Mutating a nanobody against a Bradyrhizobium RraB-domain protein

The target was a Bradyrhizobium protein containing a regulator of ribonuclease activity B (RraB) domain. Its site consisted of beta strands and neighboring loops, and the binder was a 114-residue nanobody.

Target sequence: MCEKRHRSPSSDWPRNSDGDVLRSMAKRGFDFSLPHEIDFNIDFQAWPPPAEAIQLLRSKCQDVKIYDEGQYVQLRINAHVTYEFVIRTQADFSEQMKAFGGVCESWGVFYMPFKPEA

Starting nanobody: DVQLQESGGGLVQAGGSLRLSCAASGSVDDLEVMGWWRQAPGKEREFVARILRSGATKLADSVKGRFTISIDSAENTLALQMNRLKPEDTAVYYCFAVGSDTYWGQGTQVTVSS

This is the structural model for those sequences.
């Protein structure tokens, strides 16, 4: 049943935190064949981040949200979830934000719950 | 519509510990972040800690190594464990949550005596 309608782009994701997240998503039936809104979260050593950092992020991504209460910046990117994409994207934005004290170390797809499943 | 209820505040001696809790109820499915801010008398609010949906945490420099933030997703309960408390930690602590809107609790008083 599941394998006929479920597509996993790789069964050999690396044994690290990102690969573990992807394996968990596959186990829960995540449809890797479709694009999804993927959140990339950027933390900064000091808050608020410099205006130049935000300007640069908005030049690269149309959906940039600043969460003052949580002191982080969220980039929402519509793409297929693949190991290469999430690793490259985190590394790319970490490098771009380095001069501004920023780092991109977490990502997720929307609907990851804070609440218990009913 | 989300309601937040803090508990666990009180009076404690310097060096002591307290655990704050924040129960979230209502439309909690789309929350992105939960955390704590605090406000001492005559001062502006200051960030304390927050946790994202991904599990990623951030703590203010002034509390790193002393405070720990966690969430019990089974209970929709945010917790702030506060150790080695100092008089400078005296404040009203506010739970917050952000999703489609921003929600705040009513605050709980923490008083640290020297």
């Amino acid at each position: 049943m599941c394998e006929k309608r479920h597509r996993s782009p790789s069964s050999d994701w690396p044994r690290n935190s990102d690969g573990d997240v992807l394996r968990s998503m596959a186990k829960r039936g995540f449809d890797f064949s479709l694009p999804h809104e993927i959140d990339f979260n950027i933390d900064f050593q000091a808050w608020p981040p410099p205006a130049e950092a935000i300007q640069l992020l908005r030049s690269k991504c149309q959906d940039v949200k600043i969460y003052d209460e949580g002191q982080y910046v969220q980039l929402r990117i519509n793409a297929h979830v693949t190991y290469e994409f999430v690793i490259r994207t985190q590394a790319d934005f970490s490098e771009q934000m380095k001069a501004f004290g920023g780092v991109c170390e977490s990502w997720g797809v929307f609907y990851m719950p804070f609440k218990p499943e009913a | 519509d989300v309601q937040l209820q803090e508990s666990g505040g009180g009076l404690v001696q310097a060096g002591g510990s307290l655990r704050l809790s924040c129960a979230a109820s209502g439309s909690v499915d789309d929350l992105e972040v939960m955390g704590w801010w605090r406000q001492a008398p005559g001062k502006e609010r200051e960030f304390v800690a927050r946790i994202l949906r991904s599990g990623a945490t951030k703590l203010a420099d002034s509390v790193k190594g002393r405070f720990t933030i966690s969430i019990d997703s089974a209970e929709n309960t945010l917790a702030l464990q506060m150790n080695r408390l100092k008089p400078e930690d005296t404040a009203v602590y506010y739970c917050f949550a952000v999703g489609s809107d921003t929600y705040w609790g009513q605050g709980t008083q923490v008083t640290v005596s020297s």

Every statement about binding here came from a prediction, and the structures, too, were computed rather than measured. Numbering runs sequentially along each chain, not by an antibody scheme.

The target's strands presented Asn41, Asp43, Tyr67, Gln71, Tyr72, Ser106 and Trp107, while its loops supplied Glu69, Gly70, Phe110 and Met112.

1. Benchmarked against the starting design, isoleucine in place of Leu31 ranked about equally for predicted binding. This CDR1 leucine had rested against target Phe114, whereas isoleucine only grazed Pro113 and Phe114. New contacts from binder Asp29 to Met112 and binder Arg53 to Pro113 may have compensated. Leucine stayed.

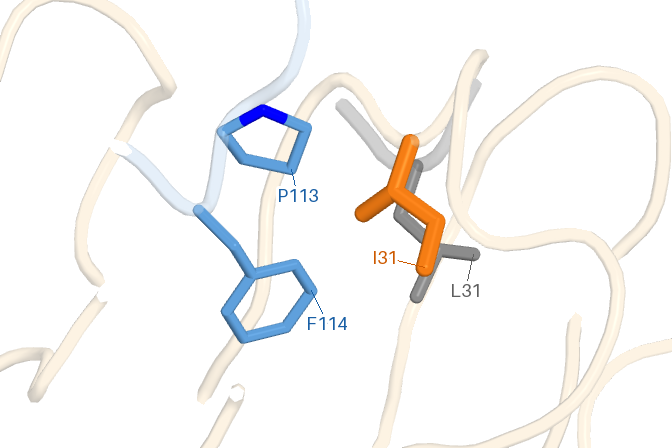
Isoleucine (orange) in place of Leu31 (gray), with target Pro113 and Phe114 (blue). Throughout, dashed lines are the polar contacts of just the one model drawn; only those that persist from model to model count as bonds in the text.

2. For lysine in place of Arg50, valine in place of Ile51 and leucine in place of Phe96, the call was that predicted binding fell sharply. In CDR2, Arg50 had formed a salt bridge with target Asp43, and Ile51 had brushed Phe114. Phe96 in CDR3 had lain against target Glu69 and Gly70. The variant could not be placed reliably and was dropped, with no single mutation identifiable as the cause.

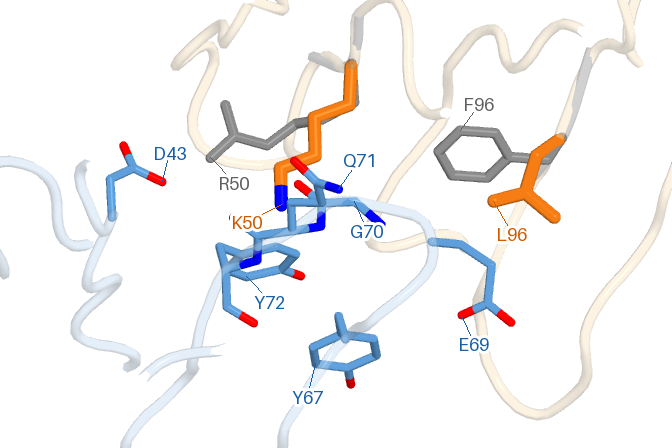
Lysine in place of Arg50 and leucine in place of Phe96, overlaid on the earlier pose, with target Asp43, Glu69 and Gly70.

3. Were glycine adopted in place of Arg50, the prediction said, the target would be held far more weakly. No dependable binding position emerged. Glycine has no side chain to pair with target Asp43 or reach the Gly70 backbone, which arginine had hydrogen-bonded. That suggested Arg50 was an anchor, and it was retained.

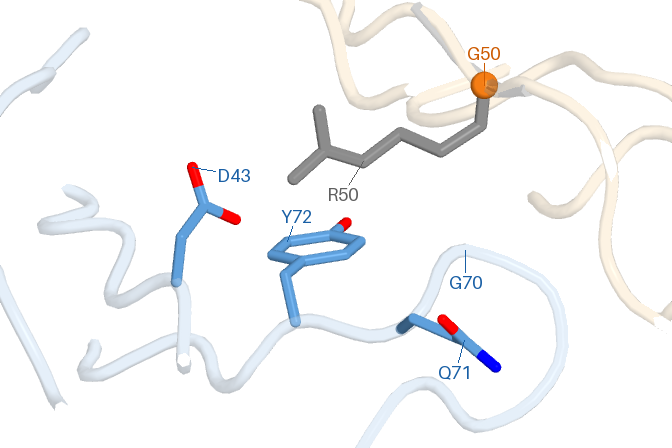
Glycine in place of Arg50, overlaid on the earlier pose, with target Asp43 and Gly70.

4. The modelling estimated that lysine in place of Arg53 hardly changed binding. This CDR2 arginine had contacted target Phe110 and Phe114 and hydrogen-bonded to the Met112 backbone. Lysine bonded to the Tyr111 backbone and lay against Tyr111 and Phe114. Either long, positive side chain apparently suited this aromatic stretch, and arginine remained.

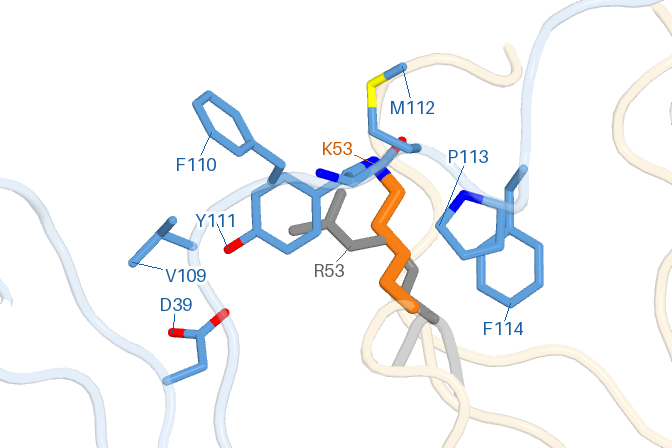
Lysine in place of Arg53, with target Phe110, Tyr111, Met112 and Phe114.

5. Glutamine in place of Val98, applied to this nanobody, yielded a tighter predicted binder. The CDR3 position kept its packing against target Tyr67 and Glu69 and added hydrogen bonds to Glu69 and the Gly70 backbone. These bonds, impossible for a valine side chain, probably outweighed the contact lost between binder Phe47 and Gly70. This became the best design so far.

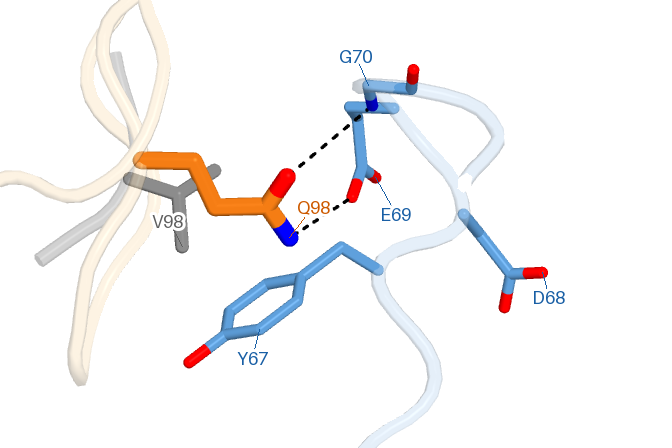
Glutamine in place of Val98, with target Tyr67, Glu69 and Gly70.

6. Asparagine in place of Asp29 was expected to leave affinity essentially intact. The CDR1 aspartate had leaned on target Met112, while asparagine found no lasting partner, so that contact seemed dispensable. The mutation was not kept.

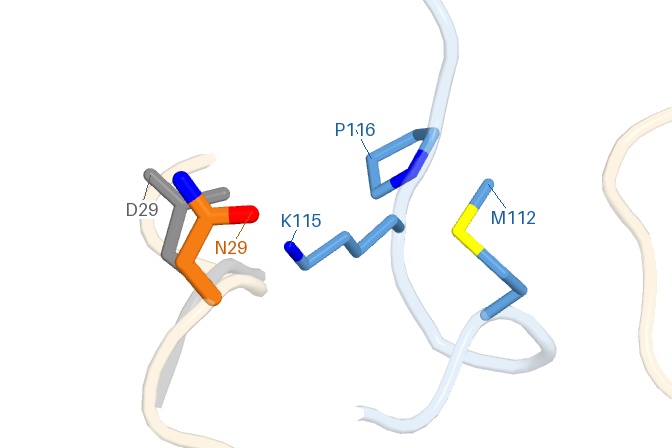
Asparagine in place of Asp29, with target Met112, Lys115 and Pro116.

7. Compared with the best design so far, lysine in place of Ser54 ranked far lower for predicted binding. The small CDR2 serine had hydrogen-bonded to target Ser106, and with lysine the complex became uncertain. A long, charged side chain may have fitted poorly against that strand. Lysine was rejected.

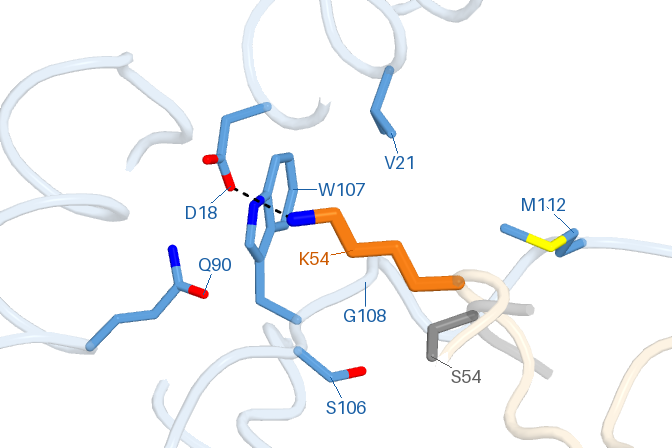
Lysine in place of Ser54, with target Ser106, Trp107 and Gly108.

8. The call for asparagine in place of Ser54 was that predicted binding went up. The hydrogen bond to target Ser106 gave way to one with the Trp107 backbone. A compact, neutral amide plausibly had the reach to meet the strand without crowding it. Asn54 joined Gln98 in the best design so far.

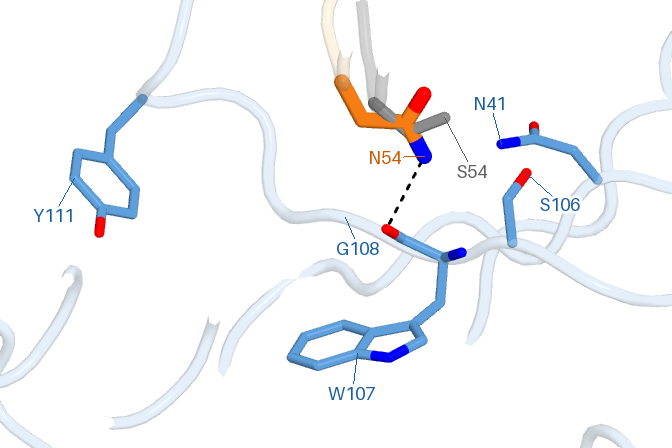
Asparagine in place of Ser54, with target Asn41, Ser106 and Trp107.

9. With glycine in place of Leu31, the target was predicted to be held much more weakly. Packing against target Phe114 dwindled to a graze, and binder Gln98 stopped packing against Glu69. Glycine may have made CDR1 too flexible, since the contacts alone hardly explained so large a drop. Leucine was kept.

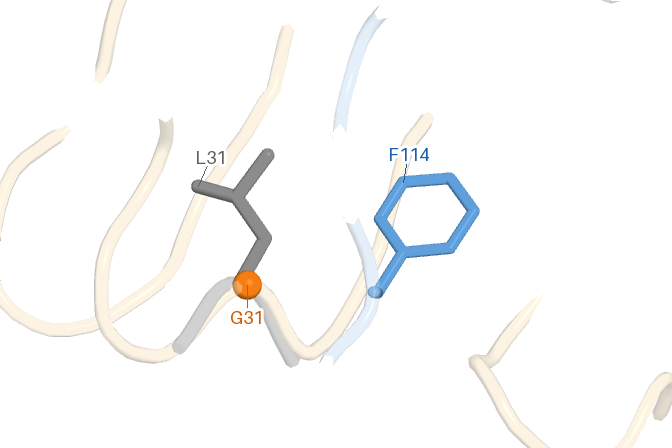
Glycine in place of Leu31, with target Phe114.

10. Glutamine in place of Val33, valine in place of Arg53 and phenylalanine in place of Asn54 were together estimated to diminish binding greatly. The original residues had met target Tyr72, Phe110 and the Trp107 backbone, respectively, whereas the variant had no trustworthy placement. Phenylalanine's ring cannot replace an amide's hydrogen bond, but any of the mutations could have contributed. All were discarded.

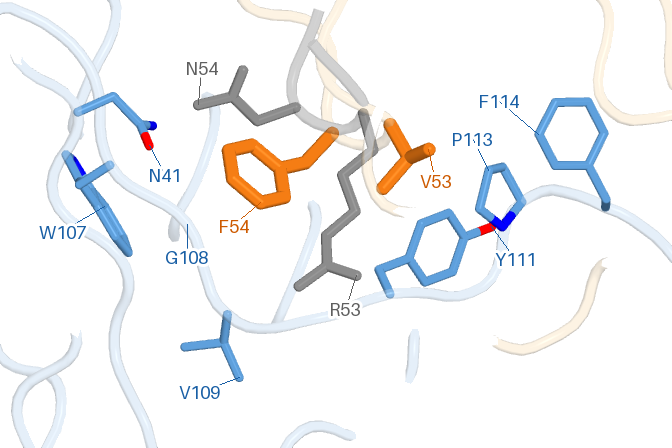
Phenylalanine in place of Asn54 and valine in place of Arg53, with target Trp107, Tyr111 and Phe114.

11. Phenylalanine in place of Met34, lysine in place of Arg50 and tyrosine in place of Phe96 yielded a far looser predicted binder. Met34 in CDR1 had touched target Phe114, while Arg50 had engaged Asp43 and Gly70, and Phe96 had met Glu69 and Gly70. No convincing complex remained, and the set was dropped. As in trial 2, lysine may have been a poor substitute for arginine's branched head, but it was never tested alone.

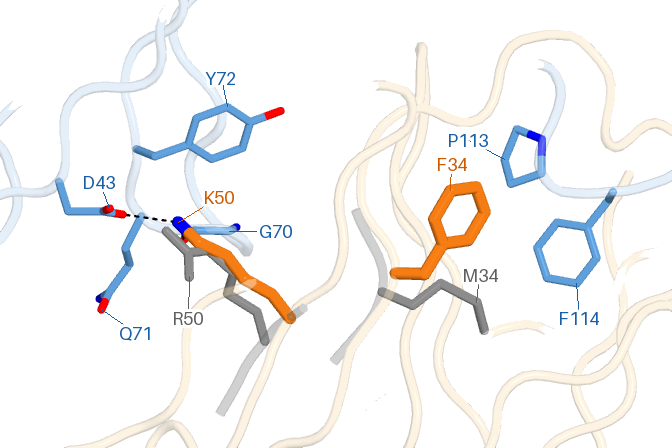
Lysine in place of Arg50 and phenylalanine in place of Met34, with target Asp43, Gly70 and Phe114.

12. Tyrosine in place of Leu31 was expected to lower affinity steeply. Tyrosine made no stable contact where leucine had met target Phe114. Binder Ile71 also lost Phe114, and binder Gln98 lost its Glu69 packing and its bond to the Gly70 backbone. The disturbance seemed to spread beyond CDR1, and tyrosine was set aside.

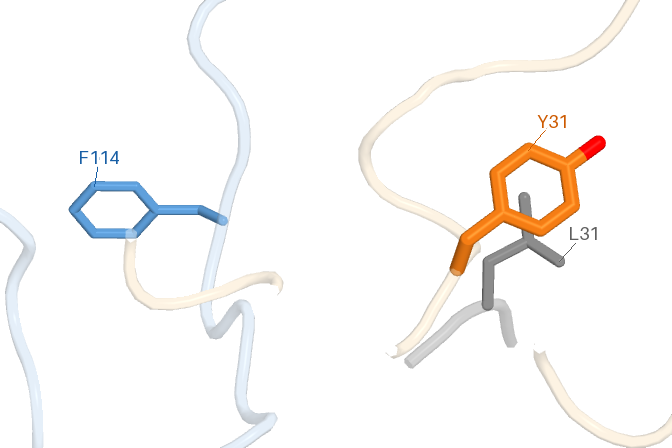
Tyrosine in place of Leu31, with target Phe114.

13. Set against the best design so far, arginine in place of Gly99 ranked about level for predicted binding. Both residues merely skimmed target Tyr67 from CDR3, so the added charge apparently found no partner. Binder Gln98 again lost its Glu69 packing, this time without evident cost. Glycine stayed.

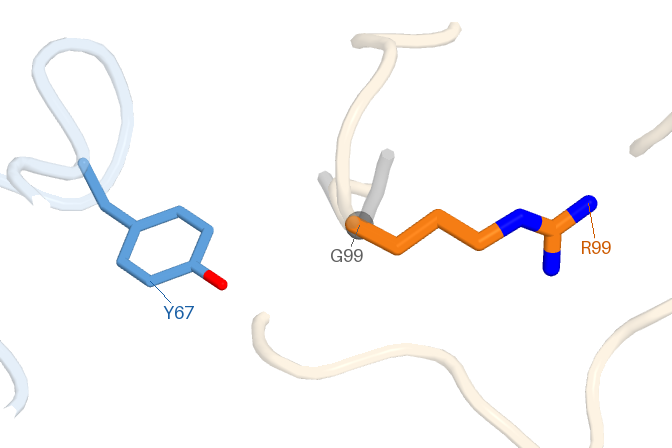
Arginine in place of Gly99, with target Tyr67.

14. For serine in place of Asn54, arginine in place of Lys58 and alanine in place of Thr102, the computed verdict was much weaker binding. Serine gave up the bond to the target's Trp107 backbone. Arg58 in CDR2 kept lysine's bond to the Phe44 backbone and gained a salt bridge with Asp43, but lost the Gln71 backbone bond. Ala102 in CDR3 still met target Glu69, while binder Leu31 slipped off Phe114. The lost backbone bonds may have mattered, though the effects could not be separated. None was carried forward.

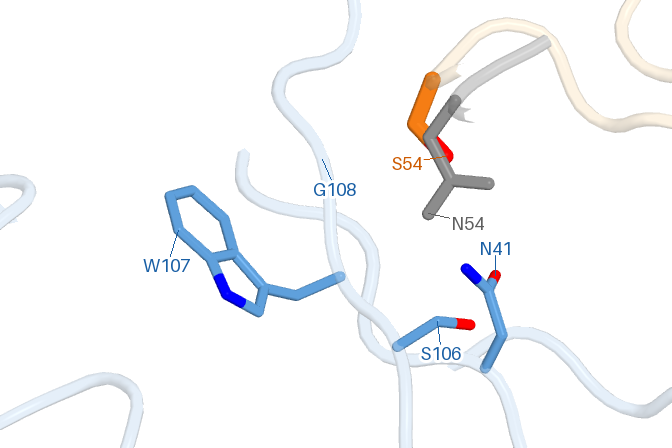
Serine in place of Asn54, with target Asn41, Ser106, Trp107 and Gly108.

15. With glutamate in place of Val33, the modelled hold on the target was far weaker. This CDR1 position still lay against target Tyr72, but binder Glu32 lost its contacts with Tyr67 and Gln74, and binder Gln98 lost its hydrogen bond to Glu69. Another negative charge facing an already acidic site was a plausible cause. Valine remained.

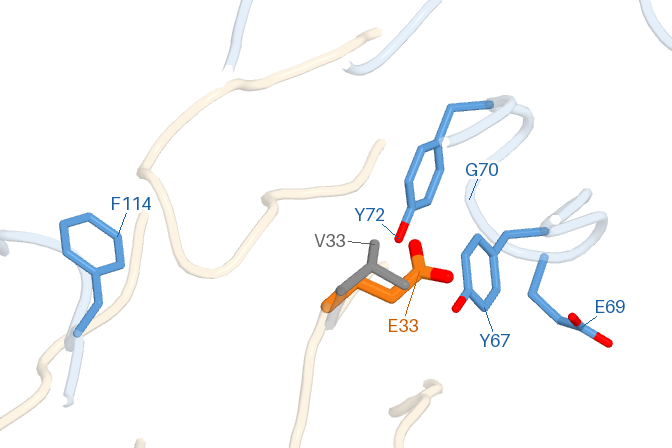
Glutamate in place of Val33, with target Tyr67, Glu69 and Tyr72.

16. Asparagine in place of Asp29, now in the design carrying Asn54, was expected to leave affinity about the same. Here aspartate had formed a salt bridge with target Lys115, whereas asparagine only brushed Met112. That charge pair apparently contributed little, and the mutation was not adopted.

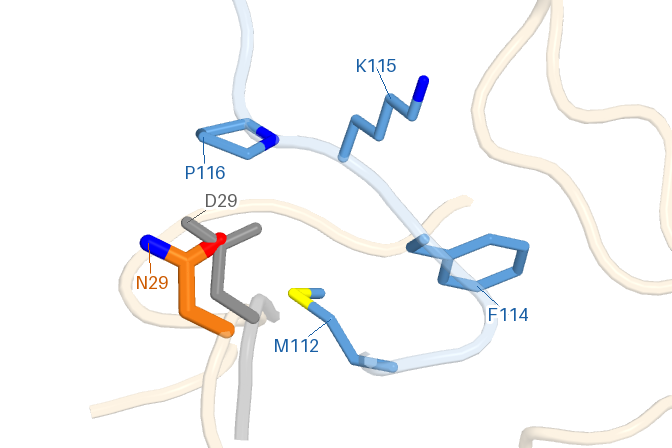
Asparagine in place of Asp29, with target Met112, Phe114 and Lys115.

17. Phenylalanine in place of Leu31, isoleucine in place of Leu52 and valine in place of Gln98 yielded a tighter predicted binder. Phe31 gave up target Phe114 without finding another steady contact, Ile52 in CDR2 kept Asn41 and Tyr72, and Val98 met Tyr67 and Glu69 without glutamine's hydrogen bonds. Meanwhile, binder Phe47, Arg50 and Asn54 gained packing against target Gly70, Tyr72 and Trp107, respectively. Closer seating around CDR2 may have outweighed the losses, but no mutation could be credited alone. All three were kept.

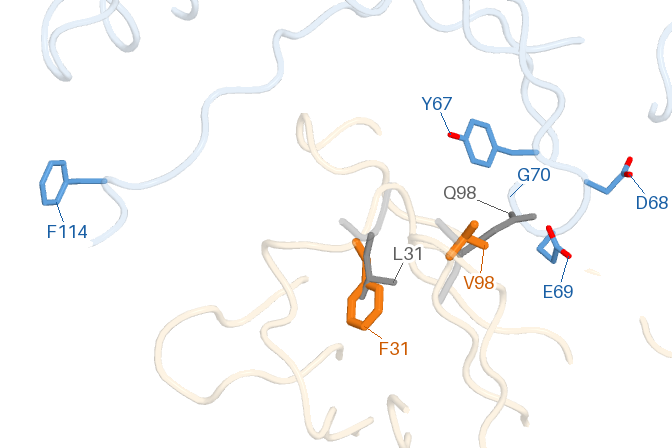
Valine in place of Gln98 and phenylalanine in place of Leu31, with target Tyr67, Glu69, Gly70 and Phe114.

Trial 17 gave the best design overall, with a confidently modelled interface and far better predicted binding than the start. Because position 98 had returned to valine, it differed from the starting nanobody only by Phe31, Ile52 and Asn54.

Final nanobody: DVQLQESGGGLVQAGGSLRLSCAASGSVDDFEVMGWWRQAPGKEREFVARIIRNGATKLADSVKGRFTISIDSAENTLALQMNRLKPEDTAVYYCFAVGSDTYWGQGTQVTVSS

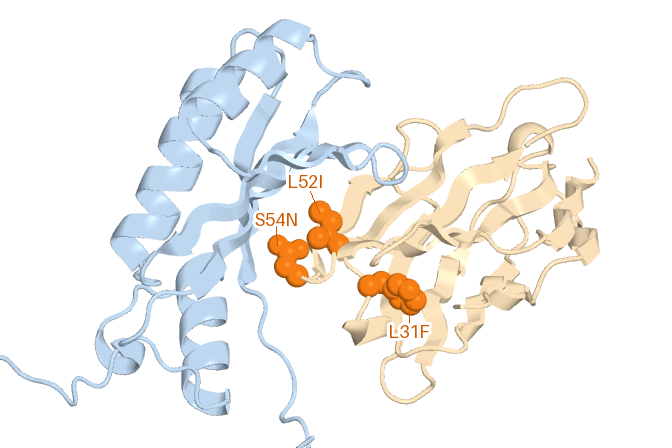
The final complex, with the target in pale blue, the nanobody in pale orange and side chains differing from the start as orange spheres.

For this target, the predictions favored a CDR2 fitted closely to the strands. That meant arginine at 50 for target Asp43 and Gly70, a branched hydrophobic residue at 52 for Asn41 and Tyr72, and asparagine at 54 for Ser106 and Trp107. Binder Lys58 bonded to the Gln71 backbone, and position 53 accepted arginine or lysine. In CDR1, small, nonpolar Val33 suited target Tyr72.

The target's Glu69 and Gly70 were enclosed by binder Trp37, Phe47, Phe96, Val98, Thr102 and Trp104, a largely aromatic surface. Glutamine at 98 helped as a single mutation, although the best combination carried valine. Binder positions 29 and 99 tolerated the mutations tried. Position 31 fared best with a sizable nonpolar residue, even without a steady target contact.

The predictions argued against removing Arg50 and against lysine at 54, glutamate at 33, and glycine or tyrosine at 31.